# Nanobody substitutions against a DUF1579 domain-containing protein

The target is a DUF1579 domain-containing protein from Candidatus Bathyarchaeota.

Target sequence: MVQESIKQHKREELLKKLLGKWAVDVALRTADGKVVSGYGEMDAKEIDSTINVEINTEIEGYEDYYENHLWSYDPINGEVHLFSVTSEGQTRDHKGKWVDGSAVELCWRGTFEDQDQEEQVVVRWVSLDHIVMKQTNYSQGKLLLTTDYVFKRKET

Starting nanobody, numbered sequentially rather than by an antibody scheme: QGQLVESGGGLVQPGGSLRLSCADAGSTKIILDMGWYRQAPGKERELVARIRFYGLTYYADFVKGRFTISRDNAKSTLYLQMNSLKPEDTAMYYCAKYSGKRYEGSTTYWGQGTRVTVSA

A model of the two together, with the target as the first chain:
């Protein structure tokens, strides 16, 4: 219990390494193999025990896209939580765990517009200034979209 | 900013077909999330079908199997193929786009509509 809590506290500290301002590169891959690229910014701030994240992207040829996240760690159950709201107004509460010392895997499953949907999120710290995140979306078990983000910390 | 313009409505016999089109005139940006709504006399406007740029579709139960929503992103055009039309499908049909702006929330933008009349 004590050693497990220390290890999980250490991983919670890595979660706080989201904090700050980041340049974003994004690539979206649809199920038919079309790839669309964009760029943007992420701004993450700690409010009490949560990490509030704003992600704003400009996708080439498309309207702007944004998300809001609340990230939190549940030390009792050893779980990472990500509650997201998209610019389309969809809300998703993801749960997951650290899969090694530098990556967390999260999943949301729910119903949207009468269809069973799933979103898988993998976040990996390549370094303290370099994060990669992959989102994979399914509807009725079929792949819809894969989104790859690269975050590079901005100078202050 | 573009303006949504519907076309393709008209008078058709029961069992017939129509193809509605909606152009986002003047816009150079591909809309992420679009849909068709309808409003019959004396009724509230209701969702018919919705499509995301990545292909996820939704159909209301009352039109499932008869209508097909599609989009052509290169032409910034949304389509609704309506088959096996019934008198109950008589309504004004509206194109909609859903756009959110940070700190302003999501907004639905509407076209002027195109009338569909299904009668013998």

All structures and effects described here come from computation, and none has been measured in an experiment.

## Trial 1: isoleucine in place of Arg102

Isoleucine in place of Arg102, in the binder's CDR3, ranks lower than the parent sequence, here the starting nanobody. The arginine forms a salt bridge with target Glu54, lies against Tyr66, and hydrogen-bonds to Asn56, Asn68 and the backbone of Ile55 and Glu67. The variant has no reliable pose, but a hydrocarbon side chain cannot supply this polar network, which probably explains the drop.

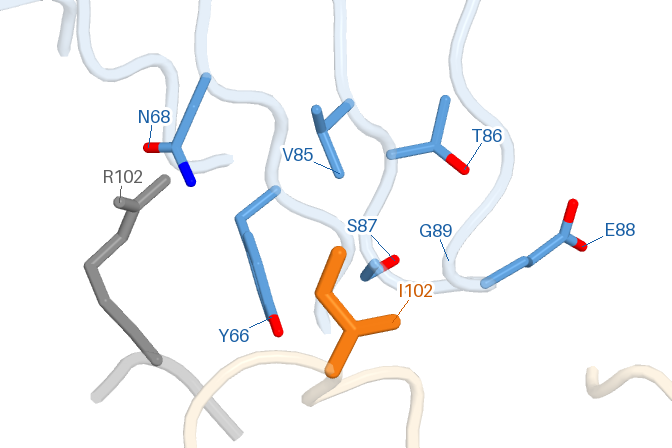
Isoleucine (orange) in place of Arg102 (gray), overlaid on the parent pose, with target residues including Tyr66, Asn68 and Ser87 in blue. Each close-up shows one of several predicted models, with close polar atoms joined by dashes; some don't hold up in repeat predictions, and the text doesn't count them.

## Trial 2: glycine in place of Arg102

With glycine in place of Arg102, the nanobody is expected to be a weaker binder than the parent sequence. Glycine has no side chain to reach target Glu54, Asn56 or Asn68, and it may also loosen CDR3. How this variant sits on the target is uncertain.

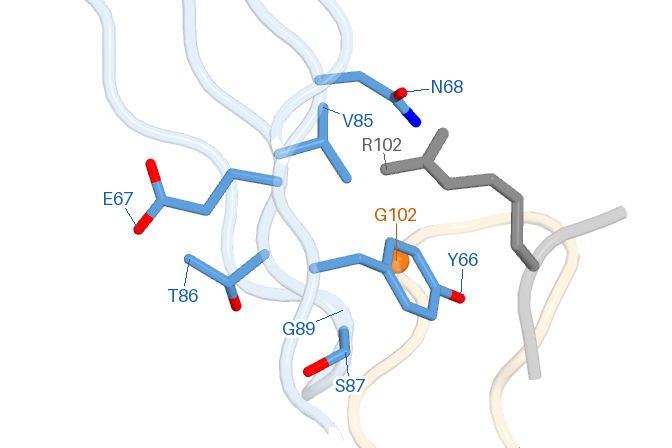
Glycine in place of Arg102, overlaid on the parent pose near target Tyr66, Glu67 and Asn68.

## Trial 3: aspartate in place of Ser99

Aspartate in place of Ser99, also in CDR3, lowers the ranking. The serine only grazes target Glu63, so there is little direct contact to lose. Repulsion between the new carboxylate and that glutamate is a plausible cause, though there is no dependable model of the variant to confirm it.

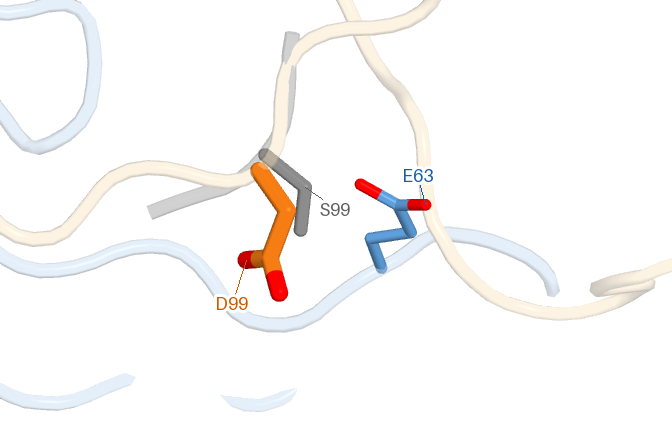
Aspartate in place of Ser99, overlaid on the parent pose beside target Glu63.

## Trial 4: glycine in place of Ser106

The variant with glycine in place of Ser106 ranks below the parent sequence. This CDR3 serine makes only marginal contact with target Ser87, and the variant cannot be placed with confidence, so the contacts do not explain the result. Added loop flexibility is one possibility.

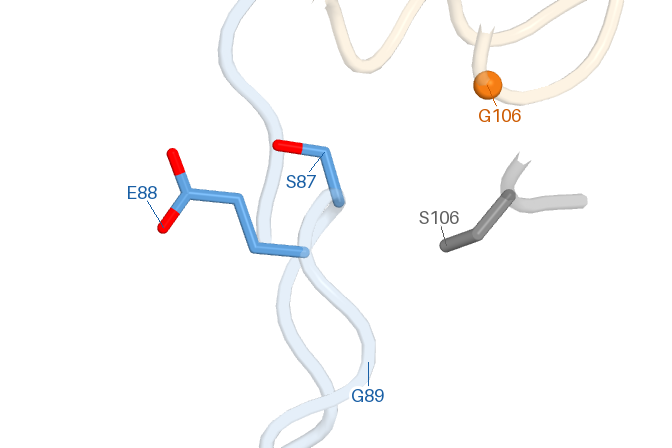
Glycine in place of Ser106, with target Ser87, Glu88 and Gly89.

## Trial 5: aspartate in place of Ile31

Aspartate in place of Ile31, in CDR1, is expected to give a far weaker binder. The isoleucine rests against target Glu63, and its binder neighbour Ile30 makes backbone hydrogen bonds with target Gly61 and Glu63. No trustworthy pose emerges, but exchanging a nonpolar surface for a negative charge probably repels Glu63 and may disturb that backbone pairing.

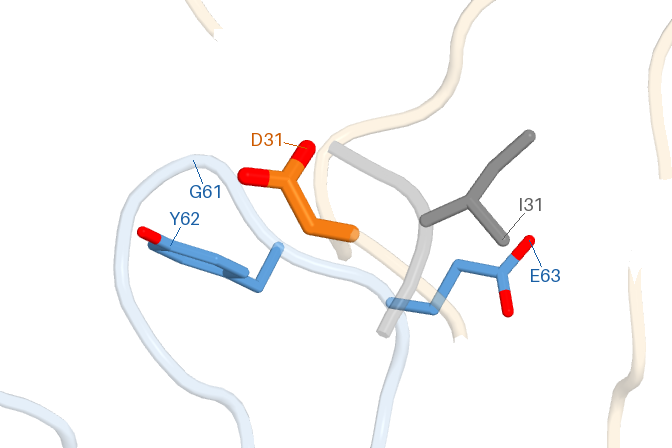
Aspartate in place of Ile31, overlaid on the parent pose near target Gly61, Tyr62 and Glu63.

## Trial 6: phenylalanine in place of Tyr98

Phenylalanine in place of Tyr98, in CDR3, ranks lower than the parent sequence. The substitution removes only a hydroxyl from a residue that hardly reaches target Glu63. The variant's pose is unresolved, and the interface contacts offer no clear reason for the loss.

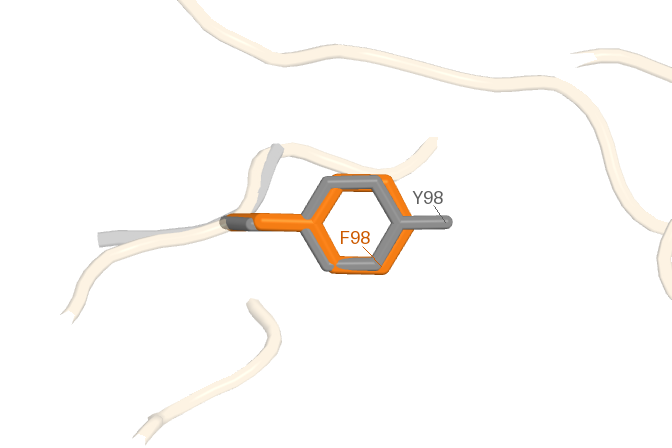
Phenylalanine in place of Tyr98, overlaid on the parent pose, with no target residue near enough to draw.

## Trial 7: asparagine in place of Arg52

Weaker binding is predicted with asparagine in place of Arg52, in CDR2. The arginine forms a salt bridge with target Glu88 and leans on Phe112. The new contacts are uncertain, but asparagine, being shorter and neutral, cannot keep the charge pairing and probably falls short of the ring.

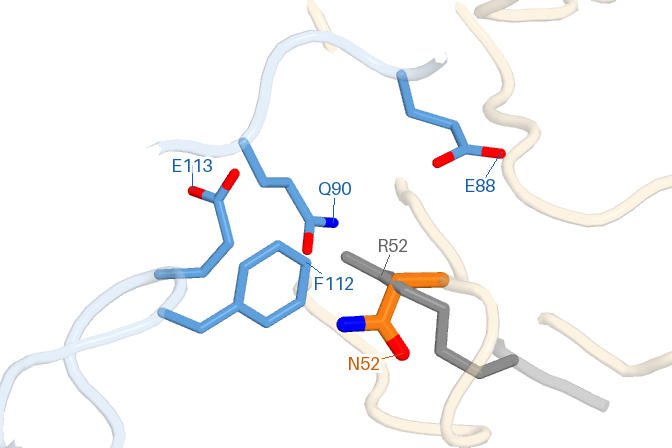
Asparagine in place of Arg52, with target Glu88, Gln90, Phe112 and Glu113.

## Trial 8: arginine in place of Lys29

Arginine in place of Lys29, in CDR1, ranks about level with the parent sequence. Like the lysine, it lies against target Tyr62 and Glu63, and it adds a hydrogen bond to the Tyr62 backbone and a salt bridge with Asp64.

Elsewhere, binder Arg50 trades its salt bridge with target Glu113 for a hydrogen bond to the Glu88 backbone. Binder Tyr58 meets target Phe112, while binder Asp61 comes near the like charge of target Glu113. Gains and losses appear to cancel, and Lys29 stays.

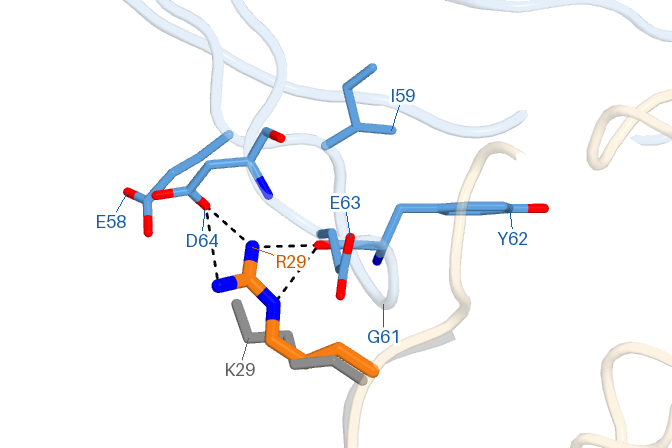
Arginine in place of Lys29, with target Glu58, Tyr62, Glu63 and Asp64.

## Trial 9: phenylalanine in place of Lys29

The ranking falls with phenylalanine in place of Lys29. A ring could in principle pack against target Tyr62 as the lysine does, but the prediction settles on no clear arrangement. Since arginine is tolerated here, the position seems to suit a flexible, positive side chain near target Glu58, Glu63 and Asp64.

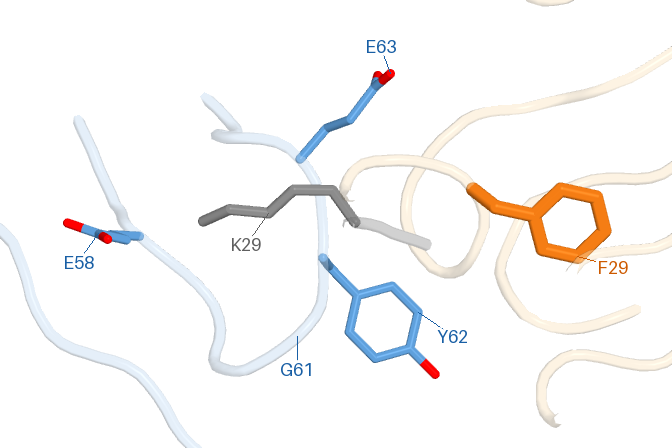
Phenylalanine in place of Lys29, overlaid on the parent pose near target Glu58, Tyr62 and Glu63.

## Trial 10: threonine in place of Arg102

Threonine in place of Arg102 is expected to make a weaker binder than the parent sequence. Its hydroxyl can form hydrogen bonds, but the side chain is uncharged and probably too short to span target Glu54, Asn56 and Asn68. Although the pose is in doubt, the outcome suggests that polarity alone cannot replace the arginine.

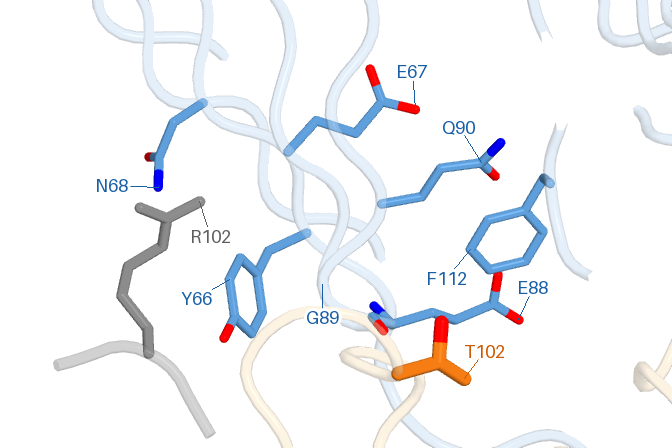
Threonine in place of Arg102, overlaid on the parent pose near target Tyr66, Glu67 and Asn68.

## Trial 11: alanine in place of Lys101

With alanine in place of Lys101, in CDR3, the design ranks lower. The lysine only brushes target Tyr66, whereas the alanine contacts Tyr62 in a shifted pose. Binder Phe53 gains contact with target Thr30, and binder Thr57 and Asn73 gain hydrogen bonds to target Gln115 and Asp32, respectively.

In exchange, binder Lys29 and Ile30 come off target Tyr62, and Ile30 loses its backbone hydrogen bond with Gly61. The looser CDR1 hold appears to outweigh the new contacts.

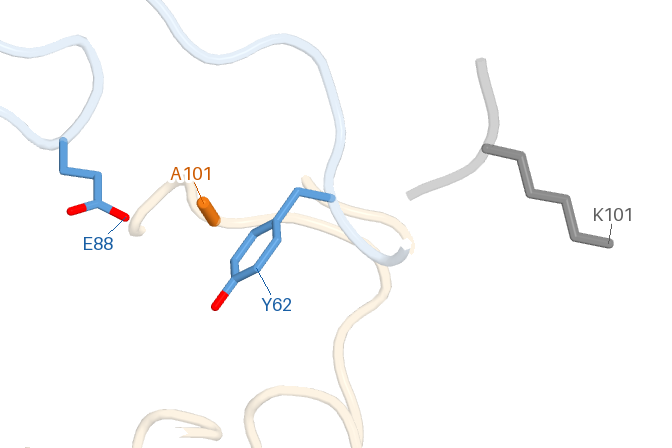
Alanine in place of Lys101, with the parent binder overlaid on the new pose near target Tyr62 and Glu88.

## Trial 12: glutamate in place of Arg102

Glutamate in place of Arg102 ranks below the parent sequence. It reverses the charge that pairs with target Glu54 and cannot donate the arginine's hydrogen bonds to the target backbone. Its placement is unreliable, but as isoleucine, glycine and threonine also rank lower, losing the arginine's network is the simplest shared explanation.

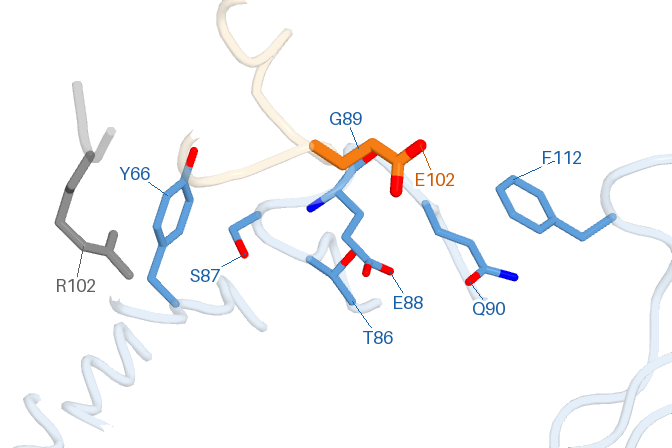
Glutamate in place of Arg102, overlaid on the parent pose near target Tyr66, Ser87 and Glu88.

## Trial 13: asparagine in place of Gly100

Asparagine in place of Gly100, in CDR3, ranks higher than the parent sequence. The glycine scarcely contacts target Tyr66 and Ser87. Asparagine packs against both and hydrogen-bonds to Tyr66 and the Ser87 backbone, while binder Tyr54 gains a hydrogen bond to target Glu88. The amide probably helps by filling unused space with suitable polar partners, and Asn100 joins the parent sequence.

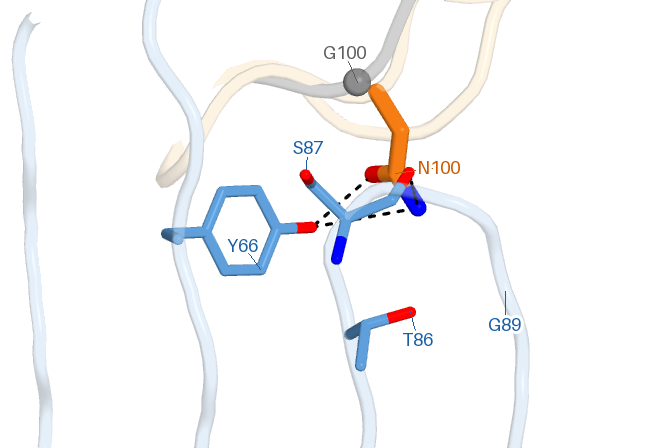
Asparagine in place of Gly100, with target Tyr66, Thr86, Ser87 and Gly89.

## Trial 14: phenylalanine in place of Ile31

With phenylalanine in place of Ile31, the design is expected to be a stronger binder than the parent sequence carrying Asn100. Both side chains rest on target Glu63, so no new partner accounts for the gain. The ring may cover more of the glutamate's aliphatic stem, which would also fit the much lower ranking of the small, charged aspartate. Phe31 is carried forward.

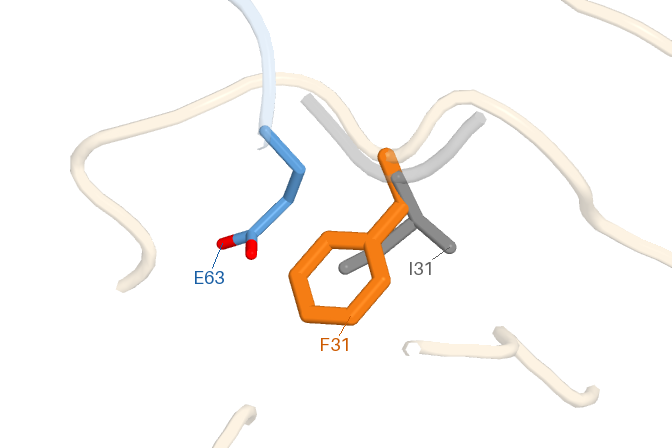
Phenylalanine in place of Ile31, beside target Glu63.

## Trial 15: isoleucine in place of Asp33

Isoleucine in place of Asp33, in CDR1, ranks above the parent sequence carrying Phe31 and Asn100. The aspartate has no consistent target contact, whereas isoleucine packs against target Glu88. Binder Leu56 gains contact with target Glu113, and binder Ser99 hydrogen-bonds to target Glu63. Binder Arg50 also recovers the salt bridge with Glu113 seen in the starting model.

The benefit may come from added packing, from removing a negative charge near an acidic patch, or from both. Ile33 is kept.

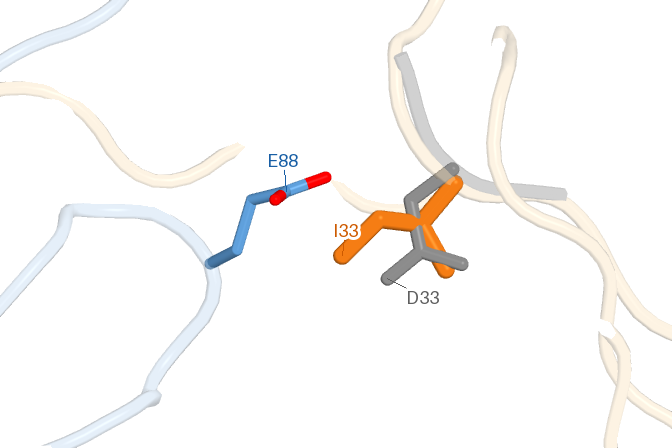
Isoleucine in place of Asp33, beside target Glu88.

## Phe31, Ile33 and Asn100 together

The best design of the series carries phenylalanine in place of Ile31, isoleucine in place of Asp33 and asparagine in place of Gly100. It ranks far higher than the starting nanobody, and its interface is predicted with moderate confidence.

Final sequence: QGQLVESGGGLVQPGGSLRLSCADAGSTKIFLIMGWYRQAPGKERELVARIRFYGLTYYADFVKGRFTISRDNAKSTLYLQMNSLKPEDTAMYYCAKYSNKRYEGSTTYWGQGTRVTVSA

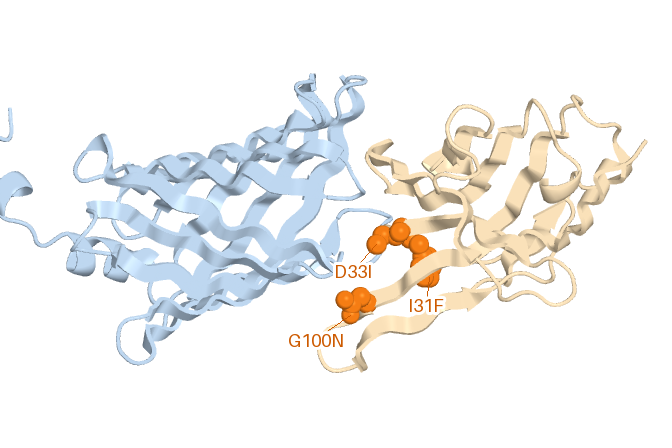
The whole final complex, with the target in pale blue, the binder in pale orange and the side chains that differ from the start as orange spheres.

## What the predictions favor for this target

The modelled site is rich in acidic and aromatic residues, and the predictions favor long, positive binder side chains facing its glutamates. Arg102 pairs with target Glu54 and outranks every replacement tried. Arg52 pairs with target Glu88 and Glu113, and position 29 accepts lysine or arginine.

In CDR1, the predictions favor an aromatic ring at position 31 against target Glu63 and a nonpolar side chain at 33 against Glu88. In CDR3, they favor a small amide at 100 that hydrogen-bonds to target Tyr66 and Ser87.

Several untested positions also carry the modelled interface. Binder Ile30 pairs with the target backbone, and Arg50 forms a salt bridge with target Glu113. Binder Leu32 and Phe53 pack against target Tyr62, and binder Tyr54 and Leu56 against target Leu144.

The predictions disfavor acidic side chains at binder positions 33, 99, 102 and especially 31, as well as phenylalanine at 29 and asparagine at 52. They also favor keeping Tyr98, Lys101 and Ser106, since trimming each lowers the ranking despite how little it contacts the target.